Sequence edits in a minibinder against a DUF4258 domain-containing protein

The target was a DUF4258 domain-containing protein from Caldicellulosiruptor.

Target sequence: MNIRITWHAIKRYKERIEKCSDDEAANSIMKIVFLGEIIAQKKKGAYIEKLIRKNDAVIVAYEYECNNVIVVSVLRAEYEGWWKKQASS

Starting binder sequence: EIEFTAAQAFLFMADIIVEAAGNPKRRDRLIKKVFDLLEKLIKENKGSKEAKQLYKAYERIEKYTKEKDYDKIKKELYLVAELVIRIERKKKQ

Computed backbone of the complex, before any changes:
């Protein structure tokens, strides 16, 4: 199992969820990966795109090879209608 | 990017399991992830000393889950992380 958090996702967390250090953002994103609720998922070739929510934050994660995870973006949960319609990172 | 290895993931889960125990949905999700990862590691390392020790840790975590003893689960996750480190070192040889 390998979990990768892109600098883009870190930047989005700090912009959209709360102002914090890079390390604090990474820790919060990790809590969403392990404690968050999967609210949507879609197969995209070799990846499963998952939207995972904890409190006001939704991460966009790609799973591949069973247990490898890449977190590519972060959204505010209150924008649910917009990002459900777009279904993109 | 920031990367977390499998051993680091188990250490992270150990750090948050007692906190997570206060929320049934979060707790159950975390414990399910622990079991899913252990099952995969045991299968991938079938026949090794580490897989046998991981299976025993799996059984103890099952017991402690029924007992709701999250401090003991935390201790087991640290042991699991150590076993995963040994597995990862063997793969580098």
């Amino acid at each position: 199992m390998n979990i990768r958090i892109t600098w883009h996702a870190i930047k989005r967390y700090k912009e959209r969820i709360e102002k914090c250090s890079d390390d604090e953002a990474a820790n919060s994103i990790m809590k969403i990966v392990f404690l968050g609720e999967i609210i949507a998922q879609k197969k995209k070739g070799a990846y499963i795109e998952k939207l995972i929510r904890k409190n006001d934050a939704v991460i966009v994660a790609y799973e591949y090879e069973c247990n490898n995870v890449i977190v590519v973006s972060v959204l505010r949960a209150e924008y649910e209608g917009w990002w459900k319609k777009q279904a993109s990172s | 990017e920031i990367e977390f290895t499998a051993a680091q993931a188990f250490l992270f889960m150990a750090d948050i399991i007692v906190e997570a125990a206060g929320n049934p949905k979060r707790r159950d999700r975390l414990i399910k992830k622990v079991f899913d990862l252990l099952e995969k590691l045991i299968k991938e390392n079938k026949g090794s000393k580490e897989a046998k020790q991981l299976y025993k840790a799996y059984e103890r975590i099952e017991k402690y889950t029924k007992e709701k003893d999250y401090d003991k689960i935390k201790k087991e996750l640290y042991l699991v992380a150590e076993l995963v480190i040994r597995i990862e070192r063997k793969k580098k040889q």

All structures and binding effects described here were predicted by computation, and none was measured.

Mutant 1. With E3N+D36K, the binder's predicted affinity rose above that of the starting design. On the binder's strand, Asn3 kept the hydrogen bond to target Asn2 but gave up packing against Asn2 and Arg4, while Ile2 gained contact with target Ala26. In helix 2, Lys36 grazed target Asn67, where Asp36 had made no lasting contact. Neither edit could be credited alone. This mutant became the template, the best design so far and the basis for further edits.

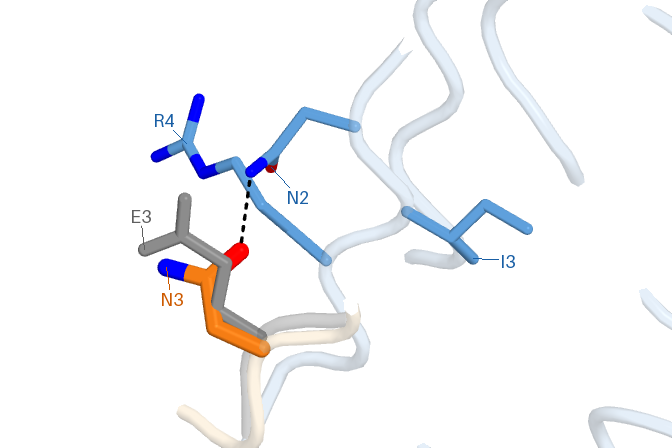
E3N near target Asn2, Ile3 and Arg4, with the old side chain in gray, the new one in orange and target residues in blue. The close-ups each come from a single predicted structure, whose polar contacts are dashed; the description keeps to bonds found in a majority of the models.

Mutant 2. In the model, I2V+K36M made the binder about as sticky toward the target as the template, which was retained. Val2 preserved the backbone hydrogen bond to target Ile5 and the packing against Trp7, exchanging Ala26 for Ile10. Met36, like the lysine, only brushed target Asn67. A smaller branched hydrophobic residue thus appeared adequate at position 2.

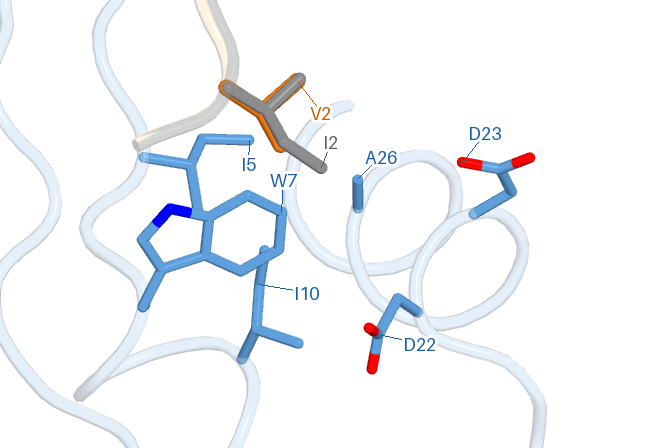
I2V with target Ile5, Trp7, Ile10 and Ala26.

Mutant 3. F12Y, placed in the template, seemed highly unfavorable to predicted binding and was discarded. Phe12, in binder helix 1, had lain against target Met30, Lys31 and Phe34, whereas the mutant could not be positioned reliably. Tyrosine adds only a hydroxyl, suggesting that this largely nonpolar site had no room or no partner for a polar group.

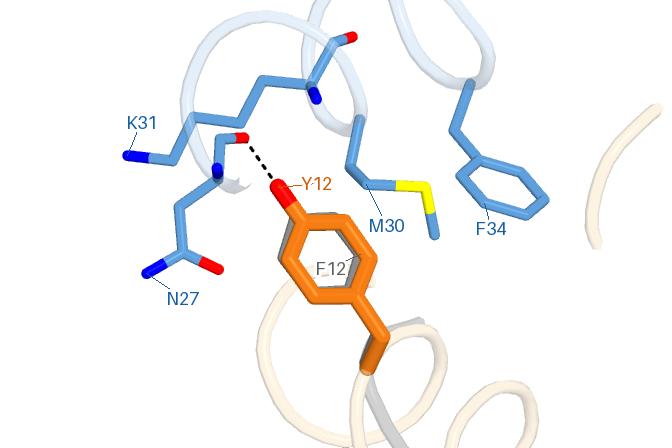
F12Y with target Asn27, Met30, Lys31 and Phe34.

Mutant 4. I2E+R26Y left a much weaker predicted binder and was rejected. In the template, Ile2 had contacted target Trp7 and Ala26, while Arg26 in helix 2 had rested against target Leu35 and Lys54 and hydrogen-bonded to Asn55. The mutant gave no dependable complex. A carboxylate in the nonpolar surroundings of position 2 was a plausible cause, although the edits were not separated.

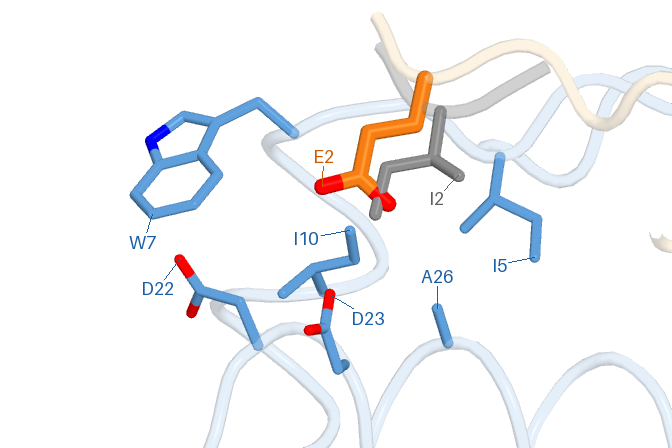
I2E with target Ile5, Trp7, Asp22, Asp23 and Ala26.

Mutant 5. When the binder carried E1N, its computed affinity held steady, and the template stood. The terminal residue still lay against target Arg4 but lost its salt bridge, and binder Asn3 lost its hydrogen bond to target Asn2. Neither polar contact appeared essential.

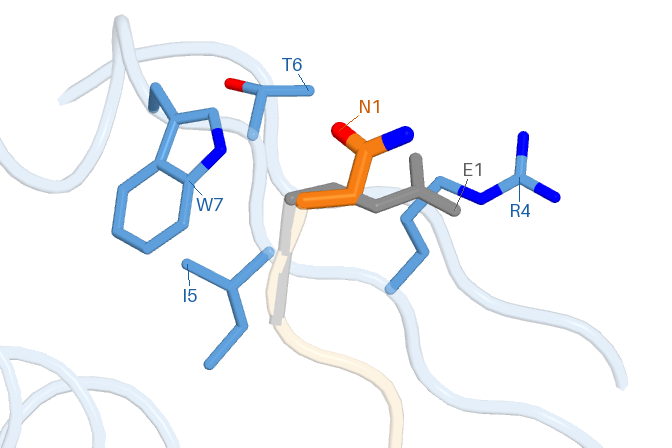
E1N with target Arg4, Ile5, Thr6 and Trp7.

Mutant 6. F12E rendered the modelled binder far less sticky and was not kept. The ring that had met target Met30, Lys31 and Phe34 was gone, and no clear binding mode emerged. Glutamate could in principle pair with Lys31, but lost nonpolar packing and the cost of burying a charge probably outweighed any attraction.

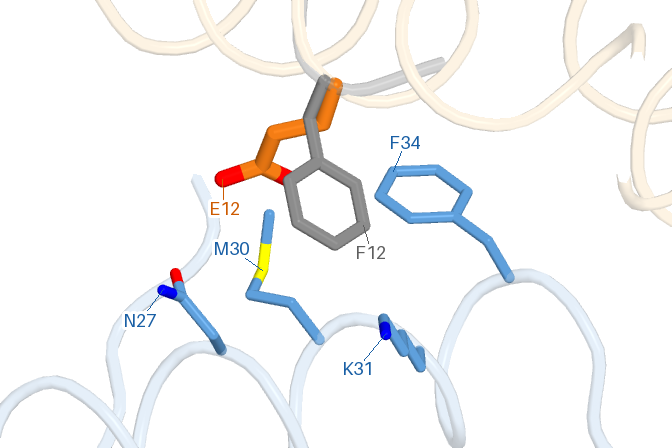
F12E overlaid on the template's pose, with target Asn27, Met30, Lys31 and Phe34.

Mutant 7. F4N+K33N appeared strongly detrimental to predicted binding and was set aside. On the binder's strand, Phe4 had formed a backbone hydrogen bond with target Ile3 and covered Ile5 and Met30. Lys33, in helix 2, had leaned on target Phe34. Both edits removed nonpolar surface, but the mutant's placement was uncertain, and this comparison could not apportion the loss.

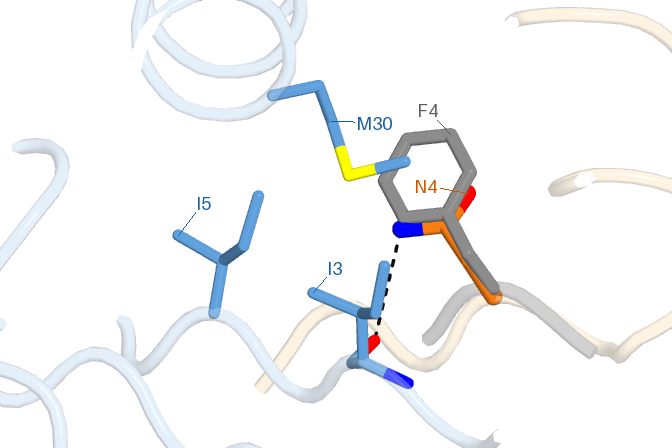
F4N with target Ile3, Ile5 and Met30.

Mutant 8. L30Q left the design a far weaker binder in the prediction and was dropped. Leu30, in helix 2, had sat against target Phe34 and Leu35, and no trustworthy arrangement was found without it. Glutamine is of similar size, but its amide was presumably a poor match for two hydrophobic side chains.

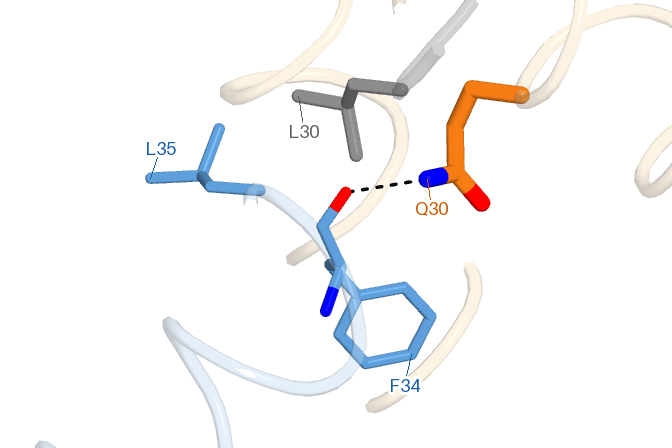
L30Q with target Phe34 and Leu35.

Mutant 9. With N3T, expected affinity stayed level, and the template was unchanged. Thr3 traded the hydrogen bond to target Asn2 for packing against Arg4, and binder Ile2 additionally reached target Ile10. This strand position seemed to accept either small polar residue.

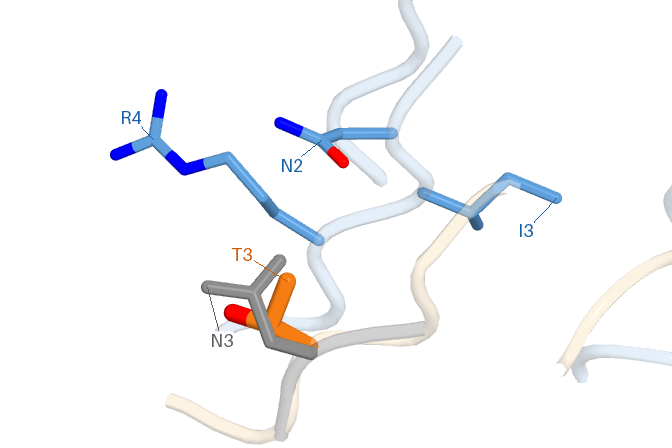
N3T with target Asn2, Ile3 and Arg4.

Mutant 10. K40S made the binder stickier toward the target in the model. Lys40, in helix 2, had lain against Cys66 in a target loop, whereas Ser40 hydrogen-bonded to the neighboring Asn67. A short side chain can form such a bond with little loss of flexibility, which may explain the gain. The edit entered the template.

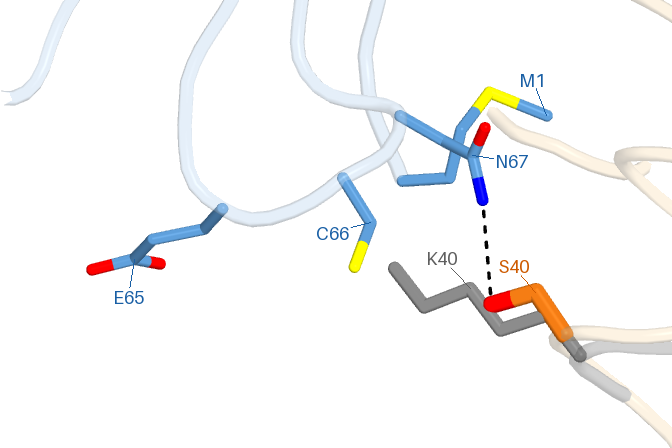
K40S with target Met1, Glu65, Cys66 and Asn67.

Mutant 11. E1F+A6M seemed inconsequential for predicted binding and was not adopted. Phe1 contacted target Arg4 and Thr6 but could form no salt bridge. Met6, in helix 1, merely reproduced alanine's packing and backbone hydrogen bond with target Met1. Binder Asn3 gained packing against target Asn2, while binder Arg29 lost its hydrogen bond to the backbone of target Gly36. The added bulk brought no evident net benefit.

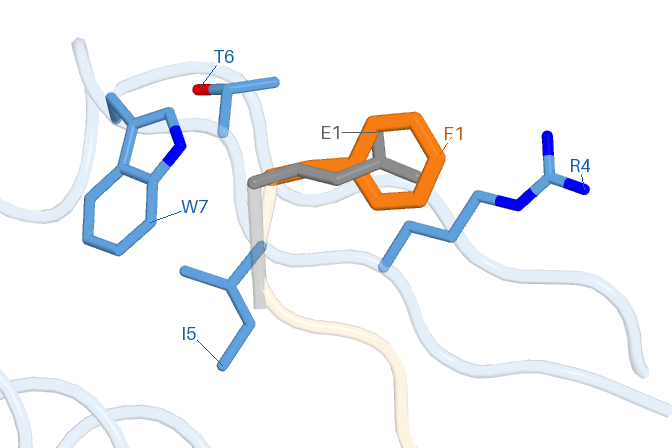
E1F with target Arg4, Ile5, Thr6 and Trp7.

Mutant 12. L30E produced a much weaker predicted binder and was discarded. It replaced the leucine that had met target Phe34 and Leu35, and the complex could no longer be modelled with confidence. As with glutamine, the likely difficulty was a polar group facing a hydrophobic patch, here with a charge as well.

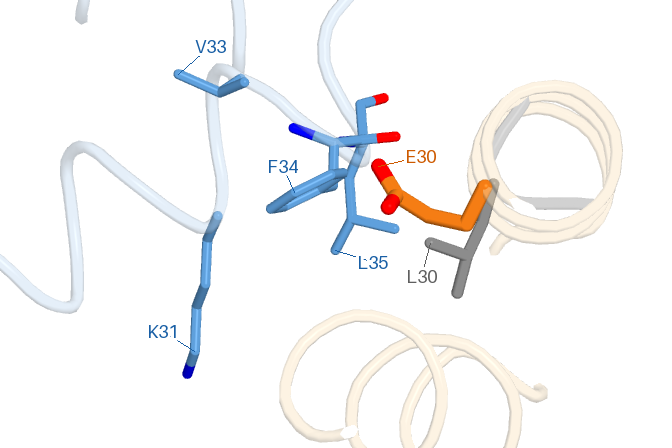
L30E overlaid on the template's pose, with target Lys31, Val33, Phe34 and Leu35.

Mutant 13. When the binder carried E19D+L30I, its computed affinity fell sharply, so the template was kept. Glu19, in helix 1, had only skimmed target Lys31, whereas Leu30 had packed against target Phe34 and Leu35. No reliable complex was obtained. Isoleucine is hydrophobic but branches nearer the backbone than leucine, so shape may also have mattered at position 30, although an effect of E19D could not be excluded.

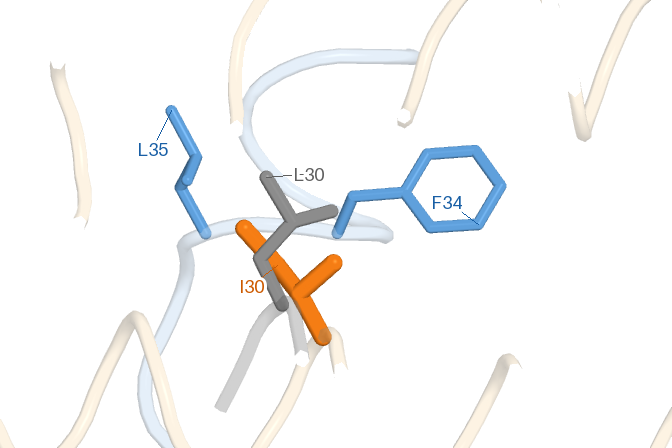
L30I with target Phe34 and Leu35.

Mutant 14. K33N rendered the modelled binder stickier and was carried forward. Asn33 stayed against target Phe34 and added a hydrogen bond to its backbone, a contact well suited to a short amide. Elsewhere, binder Lys36 formed a salt bridge with target Glu63 and binder Asn3 packed against target Asn2, while binder Arg29 lost its bond to the backbone of target Gly36. The result pointed to F4N as the probable cause of the loss in mutant 7.

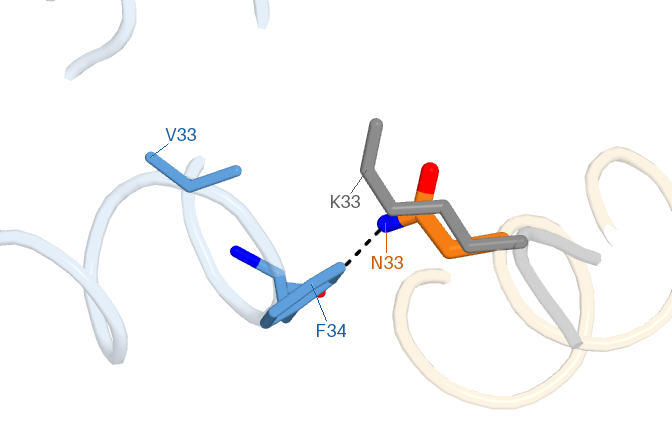
K33N with target Val33 and Phe34.

Mutant 15. A9I+R26E appeared favorable to predicted binding, and both edits joined the template. In helix 1, Ala9 had contacted target Phe34, and the larger Ile9 also reached Asn2 and Ile3. Arg26 had held a positive charge near target Lys54, whereas Glu26 formed a salt bridge with it, keeping the Leu35 contact but not the bond to Asn55. Binder Leu41 gained packing against target Met1, while binder Asn3 and Phe12 lost theirs against target Asn2 and Asn27, respectively. Fuller packing, better charge matching or both could have been responsible.

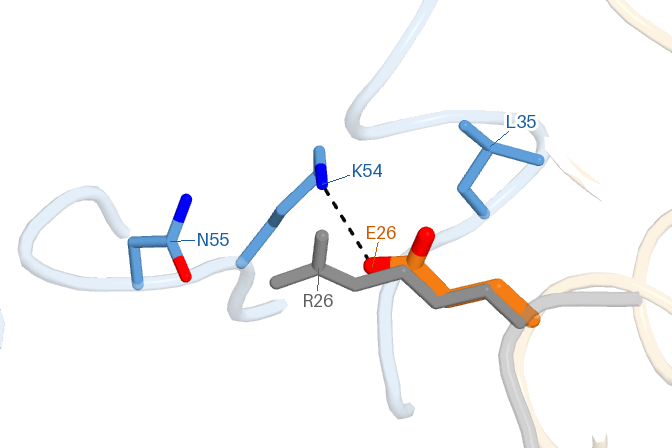
R26E with target Leu35, Lys54 and Asn55.

Mutant 16. K36R left an about equally good predicted binder and was not retained. Lys36 had paired with target Glu63 while lying near the like-charged Lys50. Arg36 did neither and instead hydrogen-bonded to target Asn67, so the gains and losses may have cancelled.

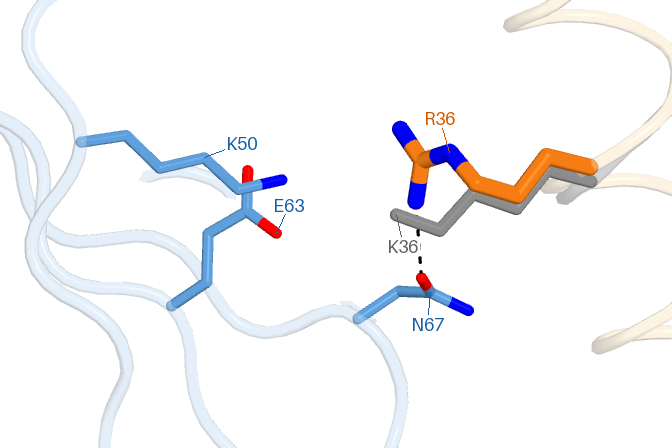
K36R with target Lys50, Glu63 and Asn67.

Mutant 17. With A20S+E26Y, predicted affinity held steady, and the template remained. In helix 1, Ser20 made only the marginal contact with target Leu35 that alanine had made. Tyr26 lay against target Leu35 and Lys54 without the salt bridge, while binder Glu19 gained one with target Lys31. The bridge to Lys54 therefore seemed replaceable, and the tolerance of tyrosine here made I2E the likelier cause of the loss in mutant 4.

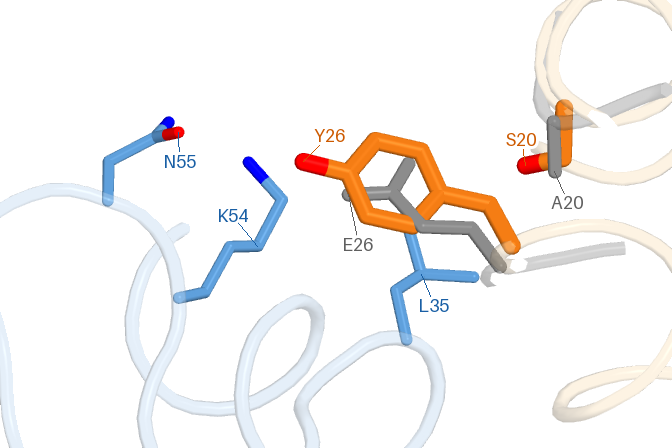
A20S+E26Y with target Leu35, Lys54 and Asn55.

The best design overall was mutant 15, which carried E3N+A9I+R26E+K33N+D36K+K40S. It was predicted to bind far better than the starting design, and its interface was modelled with confidence.

Final binder sequence: EINFTAAQIFLFMADIIVEAAGNPKERDRLIKNVFKLLESLIKENKGSKEAKQLYKAYERIEKYTKEKDYDKIKKELYLVAELVIRIERKKKQ

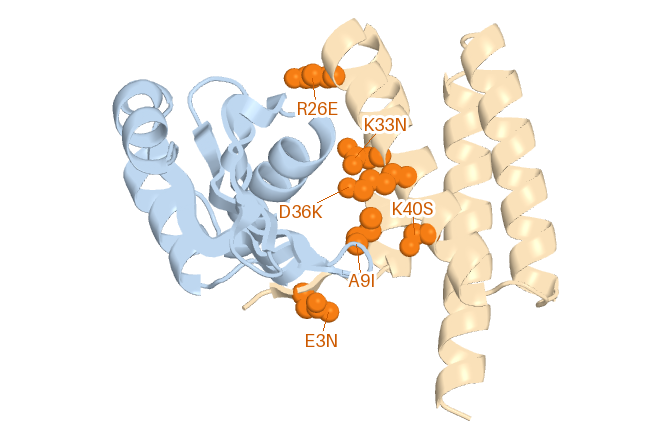
The whole final complex, with the target in pale blue, the binder in pale orange and side chains that differ from the start as orange spheres.

The predictions favored a binder that paired with the target's first strand and covered the hydrophobic surface of target Met30, Phe34 and Leu35. Binder positions 2, 4 and 6 supplied backbone hydrogen bonds to target Ile5, Ile3 and Met1, with isoleucine or valine suiting position 2 and phenylalanine position 4. Binder Phe12 and Leu30 appeared central to the hydrophobic contact, flanked by Ile9, Met13 and Ile16.

Around this core, the clearest predicted gains came from short polar residues replacing lysine: serine at binder position 40, beside target Asn67, and asparagine at 33, against target Phe34, although the latter's hydrogen bond was absent from the final model. Binder position 26, facing target Lys54, accommodated glutamate or tyrosine, and positions 1, 3 and 36 accepted several side chains. The predictions disfavored a hydroxyl or charge at position 12 and a polar residue at 30. Less directly, paired edits argued against a charge at 2, a small polar residue at 4 and even isoleucine at 30.